Target, a zinc-ribbon domain-containing protein from Lacipirellula limnantheis: MAAEYYERDGIKYEIHVQTKSGQFAARWTCPVCQTTGGPSRWFHFEKEAIDRNKVSAFIEHHNVFHKAARSAAG

Starting nanobody, with residues numbered sequentially along the chain: EVQLVESGGGLVQAGGFLRLSCELRGSTVDGYLVAWFRQAPGKEREFVAGMGLLTFYREFVKGRFTISRDNAKSTVYLQMSSLKPEDTAIYFCARSKNRNGAVNSLKDFYWGRGTQVTVSS

The two are predicted to dock like this:
Amino acid sequence: MAAEYYERDGIKYEIHVQTKSGQFAARWTCPVCQTTGGPSRWFHFEKEAIDRNKVSAFIEHHNVFHKAARSAAG
Amino acid sequence: EVQLVESGGGLVQAGGFLRLSCELRGSTVDGYLVAWFRQAPGKEREFVAGMGLLTFYREFVKGRFTISRDNAKSTVYLQMSSLKPEDTAIYFCARSKNRNGAVNSLKDFYWGRGTQVTVSS
Repeated sequence: MAAEYYERDGIKYEIHVQTKSGQFAARWTCPVCQTTGGPSRWFHFEKEAIDRNKVSAFIEHHNVFHKAARSAAG
Repeated sequence: EVQLVESGGGLVQAGGFLRLSCELRGSTVDGYLVAWFRQAPGKEREFVAGMGLLTFYREFVKGRFTISRDNAKSTVYLQMSSLKPEDTAIYFCARSKNRNGAVNSLKDFYWGRGTQVTVSS
């Protein structure tokens, strides 16, 4: 339904929400490398779907690949 | 302690398929971030696919690869189809050291030794 954004270190991750039968799921897309995560499972509340994707984009992707940690990879 | 053992690599013609396996010994996959990376000669190791809170893929995968796991067998898989010569690389399995924790660098993963995938034209 509505797009949501999650910004870290100047990178604006897009979070796309999908609605079905009063429930919510979402997916995220990295604008730098075009990595796509999700869709999540269906949640009763939109915030749950969005938050799952913000956390995934941050701790499972951004921290690994687009932060100092990625640039320092040995 | 924790060991990751990849298998299933080999030589395959373009358009073919392979299923890579990664067995974890001394630990489990449940509750961790698991991932596949690849490294072609002269290039840096690059992310291919991951599975944790969500499943996520690099753009070049374009639905050709599927990551999965079998918690009972402590095994991670990469099903590869529609293989192209540019997929030629050593494929590495990785599991995060921490459950649901911050992963700040590639040093926060346990790594396998890799399995070679070669796709002939």

Every structure here, and every gain, loss or lack of change in binding, is estimated by computation rather than measured.

## Trial 1

With E59D + N100D, predicted affinity rises. In the binder's CDR2, Asp59 rests against target Gln34 just as the longer Glu59 does. In CDR3, Asn100 only grazes target Ile59, and Asp100 has no lasting contact. The added negative charge might suit a target surface bearing Arg52 and Lys67, but the contacts do not explain the gain, and neither mutation can be credited alone. Both are carried forward.

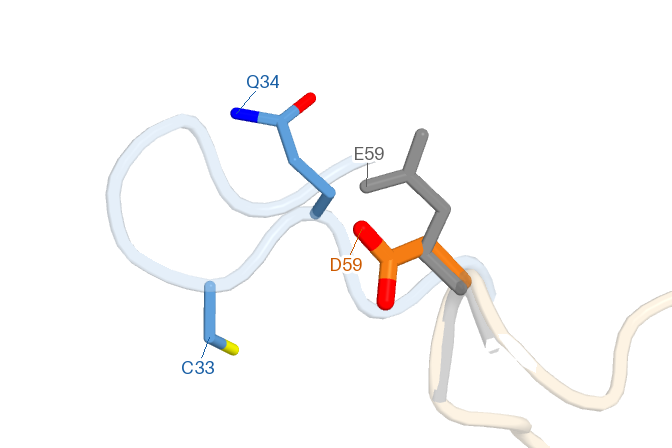
E59D beside target Cys33 and Gln34, with the old side chain in gray, the new one in orange and target residues in blue. Throughout, dashed lines are the polar contacts of just the one model drawn; some don't hold up in repeat predictions, and the text doesn't count them.

## Trial 2

F56K + R58Y is computed to be strongly unfavorable. In the best design so far, the ring of binder Phe56 lies against target Trp28, Thr35 and Glu60, while binder Arg58 touches target Cys33. The variant cannot be placed reliably on the target. Lysine could in principle pair with Glu60, but it lacks the flat, nonpolar face that Trp28 probably favors. The change at position 58 may also contribute.

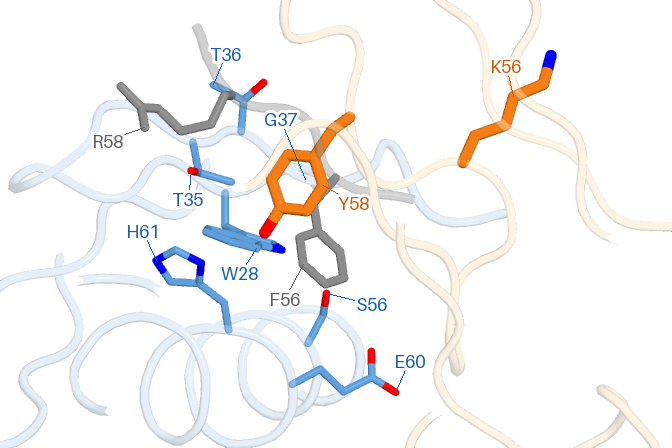
F56K + R58Y laid onto the earlier design's pose, near target Trp28, Thr35 and Glu60.

## Trial 3

Y57R outperforms the best design so far in silico. Binder Tyr57, in CDR2, makes a backbone-to-backbone hydrogen bond with Thr36 on a target strand. Arg57 keeps that bond, packs against Thr36 and adds hydrogen bonds to the backbone of target Thr36 and Gly38. Arginine's long reach and several donor groups suit exposed backbone carbonyls, which likely accounts for the gain. In CDR3, binder Asn104 also picks up a hydrogen bond to target Lys67. Y57R is carried forward.

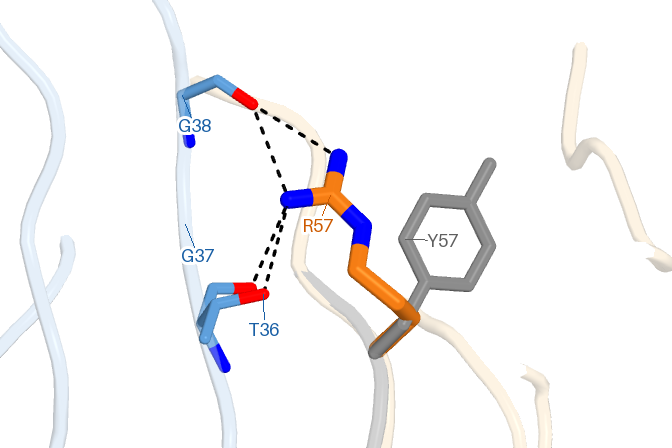
Y57R alongside target Thr36, Gly37 and Gly38.

## Trial 4

L33M + G52Y is expected to reduce affinity sharply. Binder Leu33, in CDR1, packs on Glu60 of a target helix, which binder Gly52 scarcely reaches. Met33 and Tyr52 both contact target Ile59 and Glu60, and the Tyr52 backbone hydrogen-bonds to Glu60. New hydrogen bonds also link binder Leu54 to Glu60, and binder Val103 and Asn104 to target Asn63, while binder Leu53 loses target Arg52. The added contacts do not explain the decline, though the extra bulk may shift how the binder sits.

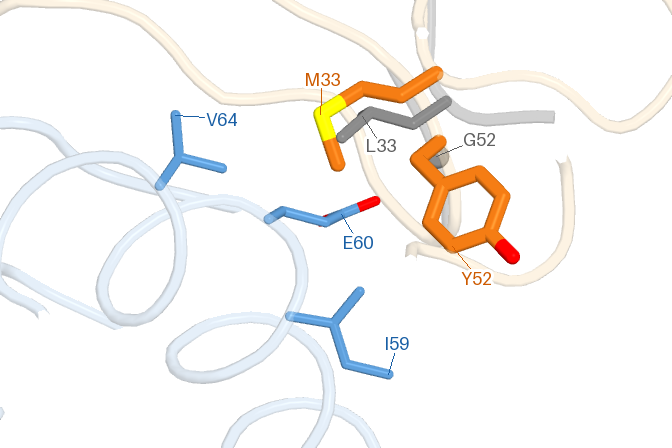
L33M + G52Y next to target Ile59, Glu60 and Val64.

## Trial 5

Predicted affinity falls steeply with L54F + R57N, and no dependable binding arrangement emerges. Binder Leu54 ordinarily nestles among target Gly38, Ser40, Arg52, Asn53 and Ser56, where a loop meets a helix. A rigid phenyl ring may fit that space poorly, and asparagine is probably too short to reproduce the hydrogen bonds of the binder's Arg57 side chain. Either change could be responsible.

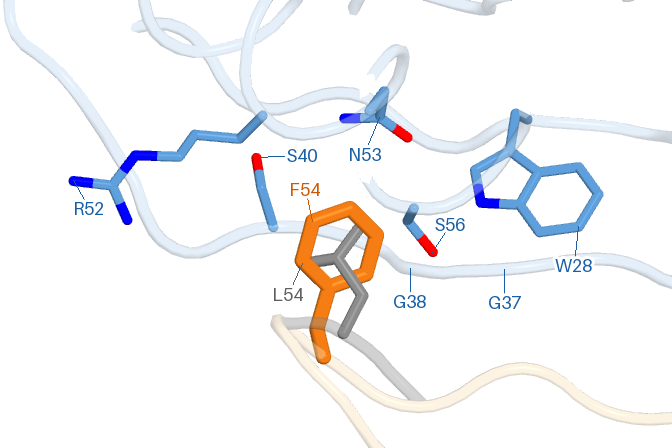
L54F among target Gly38, Ser40, Arg52, Asn53 and Ser56.

## Trial 6

L33W underperforms by a wide margin in silico. Binder Trp33 still packs on target Glu60, as leucine does, so the much larger side chain finds no new partner. Meanwhile, the hydrogen bond from binder Asn104 to target Lys67 disappears. The indole may be too bulky to sit against the helix without disturbing the neighboring CDR3.

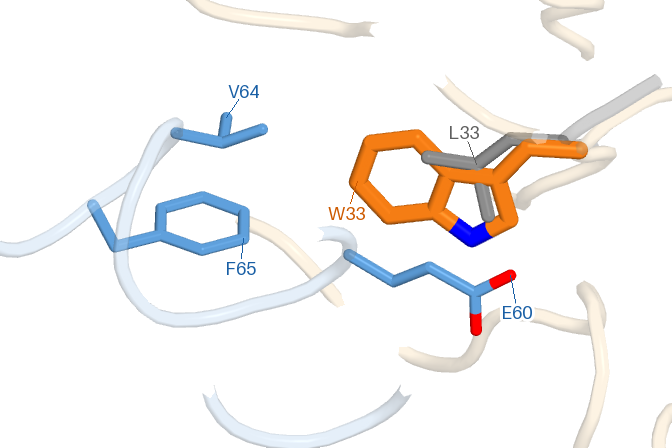
L33W near target Glu60, Val64 and Phe65.

## Trial 7

G52L is computed to be highly unfavorable. Binder Gly52 only brushes target Glu60, and with leucine there the model finds no convincing complex. A glycine with little contact is not necessarily a gap to fill. Its lack of a side chain may let CDR2 approach the helix closely, or permit a backbone shape that the loop needs.

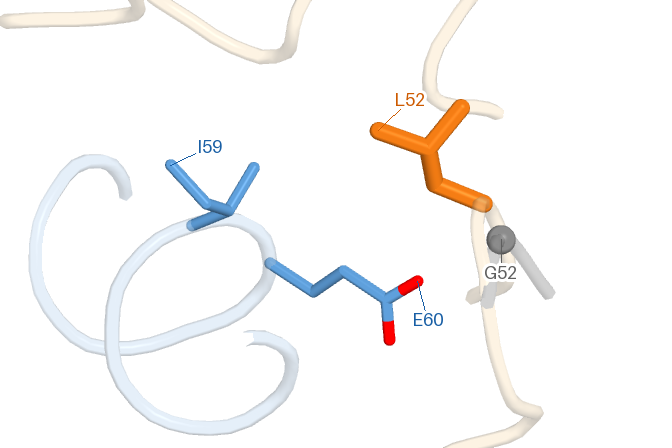
G52L facing target Ile59 and Glu60.

## Trial 8

For D59S + N104Y, the model gives a large drop in affinity. Binder Ser59 retains only a faint touch on target Gln34, where aspartate packs. Binder Tyr104 leans on target Asn63 and gives up the hydrogen bond that asparagine makes to Lys67. Contacts in both CDR2 and CDR3 thus weaken or vanish together, and their shares of the loss cannot be separated.

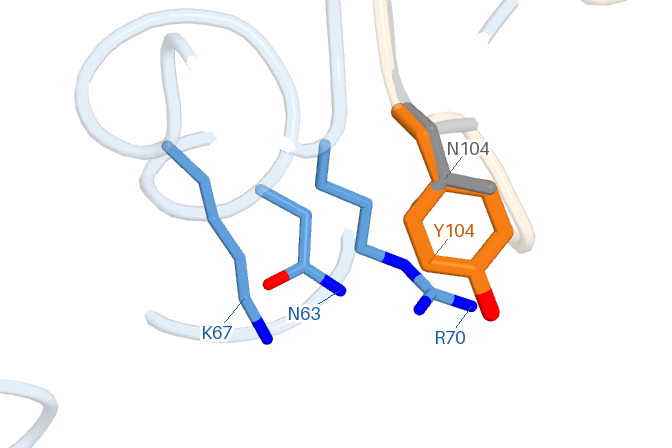
N104Y near target Asn63, Lys67 and Arg70.

## Trial 9

L54N + N104A falls far short of the best design so far in silico, leaving its position on the target uncertain. Asparagine is close to leucine in size but polar, so it may be a poor substitute for binder Leu54 in the space between target Gly38 and Ser56. Alanine at binder position 104 has no side-chain group to hydrogen-bond with target Lys67. Both are plausible costs.

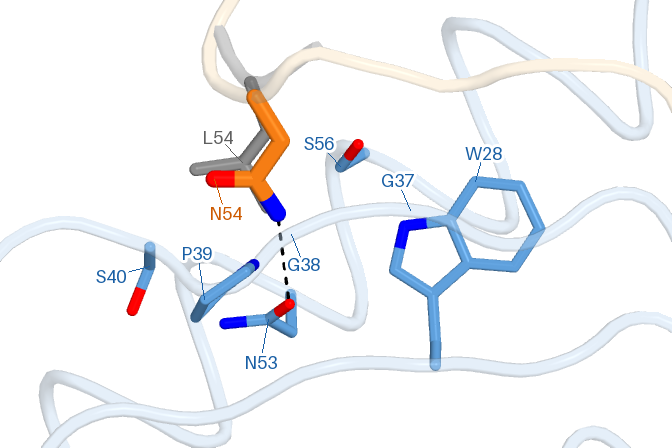
L54N surrounded by target Gly38, Ser40, Asn53 and Ser56.

## Trial 10

F56Y leaves predicted affinity essentially unchanged. Binder Tyr56 keeps the packing on target Trp28 and Glu60, trades Thr35 for Gly37 and Ser56, and hydrogen-bonds to Glu60. Binder Leu53 gains contacts with target Arg52, Ser56 and Ile59, while binder Arg57 stops packing on target Thr36. The shared aromatic ring appears to be what matters, and the new hydrogen bond may only repay the cost of taking polar groups out of water. Phe56 stays.

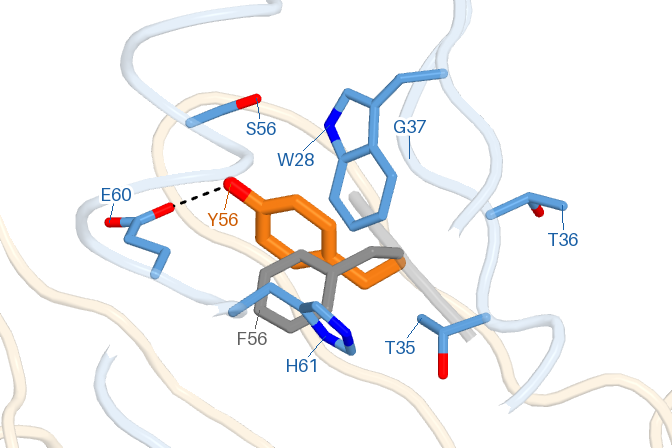
F56Y with target Trp28, Gly37, Ser56 and Glu60.

## Trial 11

L33I + L54F is expected to reduce affinity greatly, and the modelled complex is unreliable. The binder's Leu33, which meets target Glu60, becomes an isomer, while its Leu54, between the target's loop and helix, becomes a larger ring. L54F also features in trial 5, which makes it the likelier cause, although this pair alone cannot settle the matter.

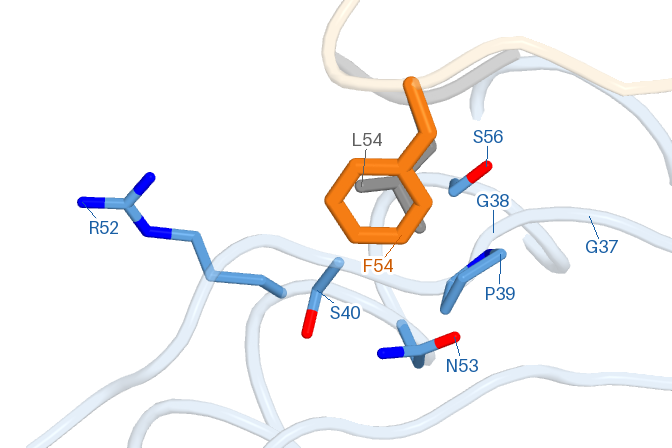
L54F beside target Gly38, Pro39, Ser40 and Ser56.

## Trial 12

On its own, L33I is computed to be about neutral. Binder Ile33 packs on target Glu60 as leucine does, so a differently branched aliphatic side chain of the same size seems acceptable. This points to L54F as the main source of the loss in trial 11. With no clear gain, Leu33 is retained.

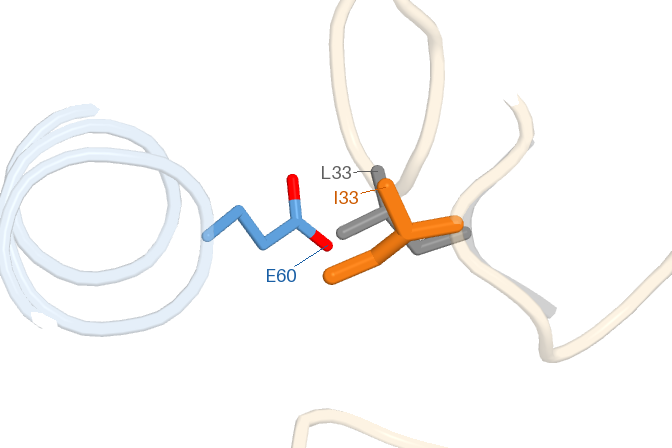
L33I against target Glu60.

## Trial 13

Predicted affinity drops heavily with R57K + F109S. Binder Lys57 preserves the backbone pairing with target Thr36, but loses arginine's packing and its additional hydrogen bonds to Thr36 and Gly38, so positive charge alone does not reproduce those contacts. In CDR3, Ser109 no longer holds target Val64 as Phe109 does, and the bond from binder Asn104 to target Lys67 is gone. Polar and hydrophobic losses may both count.

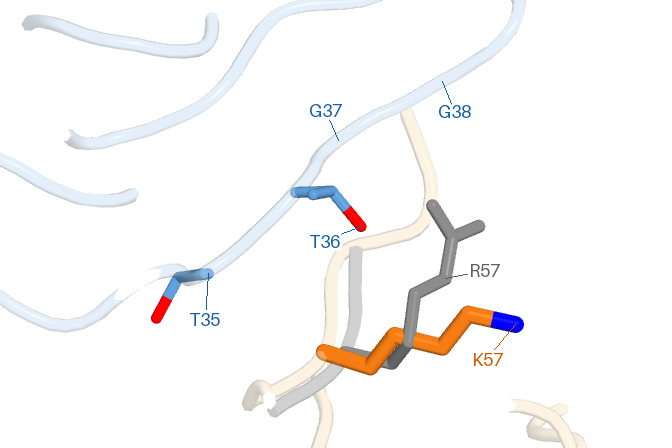
R57K along target Thr35, Thr36, Gly37 and Gly38.

## Trial 14

L33F substantially underperforms in silico. The packing of binder Leu33 on target Glu60 gives way to a complex that cannot be modelled with confidence. Since isoleucine is tolerated here while phenylalanine and tryptophan fare badly, the space beside the helix seems suited to a medium aliphatic side chain and too tight for a ring.

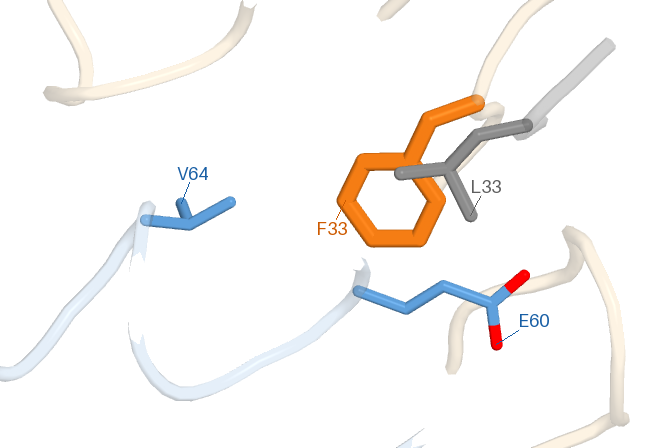
L33F close to target Glu60 and Val64.

## Trial 15

N104W is expected to reduce affinity. Binder Trp104 forfeits the hydrogen bond to target Lys67 and, despite its size, only skims target Asn63 and Val64. Binder Leu53 also exchanges its contact with target Arg52 for one with Ser56. The indole apparently finds too little surface to make up for the lost polar bond.

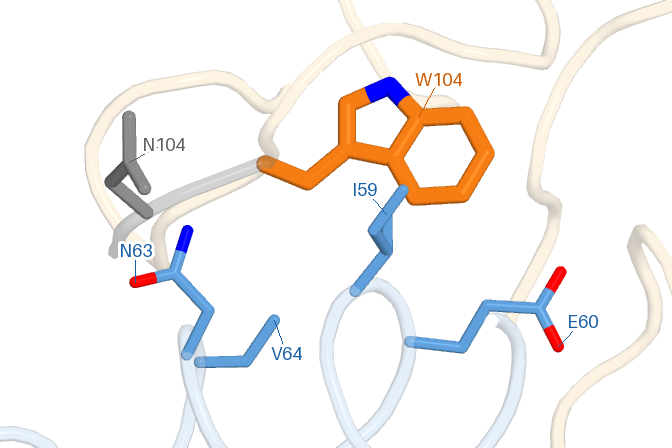
N104W near target Asn63 and Val64, with the old binder laid onto the new pose.

## Trial 16

L33F + D59S is computed to be very unfavorable, with no trustworthy placement of the binder. The changes affect binder Leu33, which lies on target Glu60, and binder Asp59, which lies on target Gln34. L33F alone gives a similar result in trial 14, so it is enough to explain this one. Serine offers no rescue, and its own effect remains unknown.

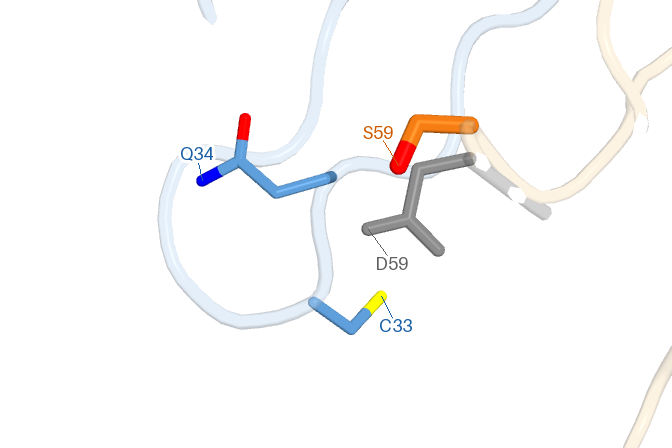
D59S beside target Cys33 and Gln34.

## Trial 17

With N104T, predicted affinity falls. Binder Thr104 makes only glancing contact with target Asn63, Val64 and Lys67, and the hydrogen bond to Lys67 is lost. Threonine is polar, but its hydroxyl sits closer to the backbone than asparagine's amide oxygen. Taken with N104W, this suggests that the position needs an acceptor with the right reach.

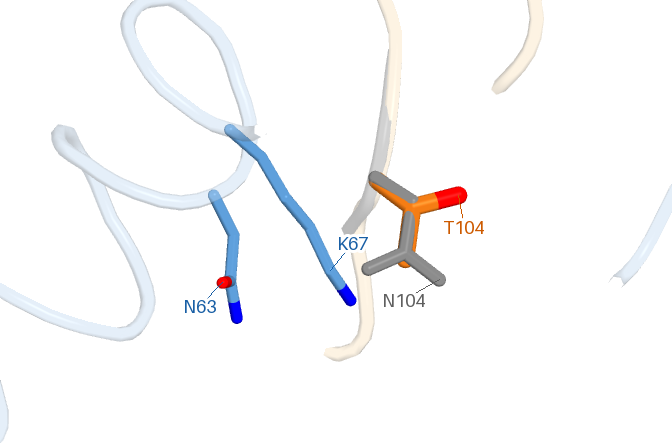
N104T near target Asn63 and Lys67.

## Trial 18

G52Y + L106N greatly underperforms the best design so far in silico and yields no well-defined complex. Binder Gly52 has only marginal contact with target Glu60, as does binder Leu106 with target Val64 and Phe65. A large side chain at position 52 again accompanies a steep loss, as in trials 4 and 7, though placing polar asparagine beside that hydrophobic patch may add to it.

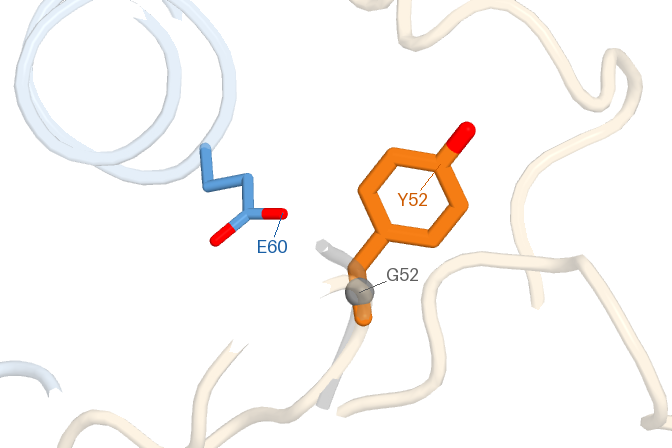
G52Y next to target Glu60.

## The best design

The best design overall comes from trial 3 and carries Y57R + E59D + N100D. It far outperforms the starting nanobody in silico, and its predicted interface is moderately confident.

Final sequence: EVQLVESGGGLVQAGGFLRLSCELRGSTVDGYLVAWFRQAPGKEREFVAGMGLLTFRRDFVKGRFTISRDNAKSTVYLQMSSLKPEDTAIYFCARSKNRDGAVNSLKDFYWGRGTQVTVSS

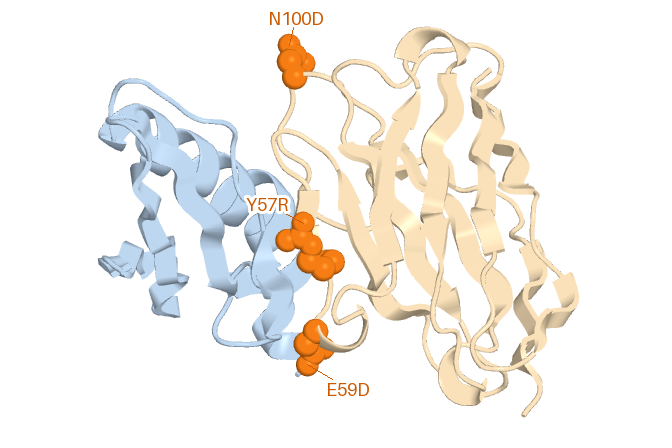
The final complex, with the target in pale blue, the binder in pale orange and side chains that differ from the start as orange spheres.

## What this target wants from a binder

The predictions favor a CDR2 that pairs with the target's backbone, through binder Thr55 with target Gly38 and binder position 57 with target Thr36. Arginine suits position 57, where its side chain adds hydrogen bonds, and Y57R is the only gain traced to a single mutation. Binder Arg58 bonds to the backbone of target Cys33, and binder Asp59 rests on target Gln34. Asp59 and Asp100 are favored as a pair, for unclear reasons.

Nonpolar side chains of matching size carry much of the remaining interface. Binder Leu53 lies on the target helix at Arg52, Val55 and Glu60, and binder Leu54 fits between that helix and the neighboring loop. The predictions favor phenylalanine or tyrosine at binder position 56 against target Trp28, leucine or isoleucine at position 33 against target Glu60, and glycine at position 52. Binder Val103 and Phe109 cover target Val64, while framework Phe37 and Phe47 cover target Phe65, though none of these is tested alone. At binder position 104, asparagine is preferred, apparently for its bond to target Lys67.

The predictions argue against aromatic rings at binder position 33, bulk at 52 and replacing Asn104. On evidence from paired mutations only, they also discourage replacing Leu54 or Arg57, or removing the ring at 56 or 109. Extra contacts alone are a poor guide, since they appear here with both unchanged and much lower predicted affinity.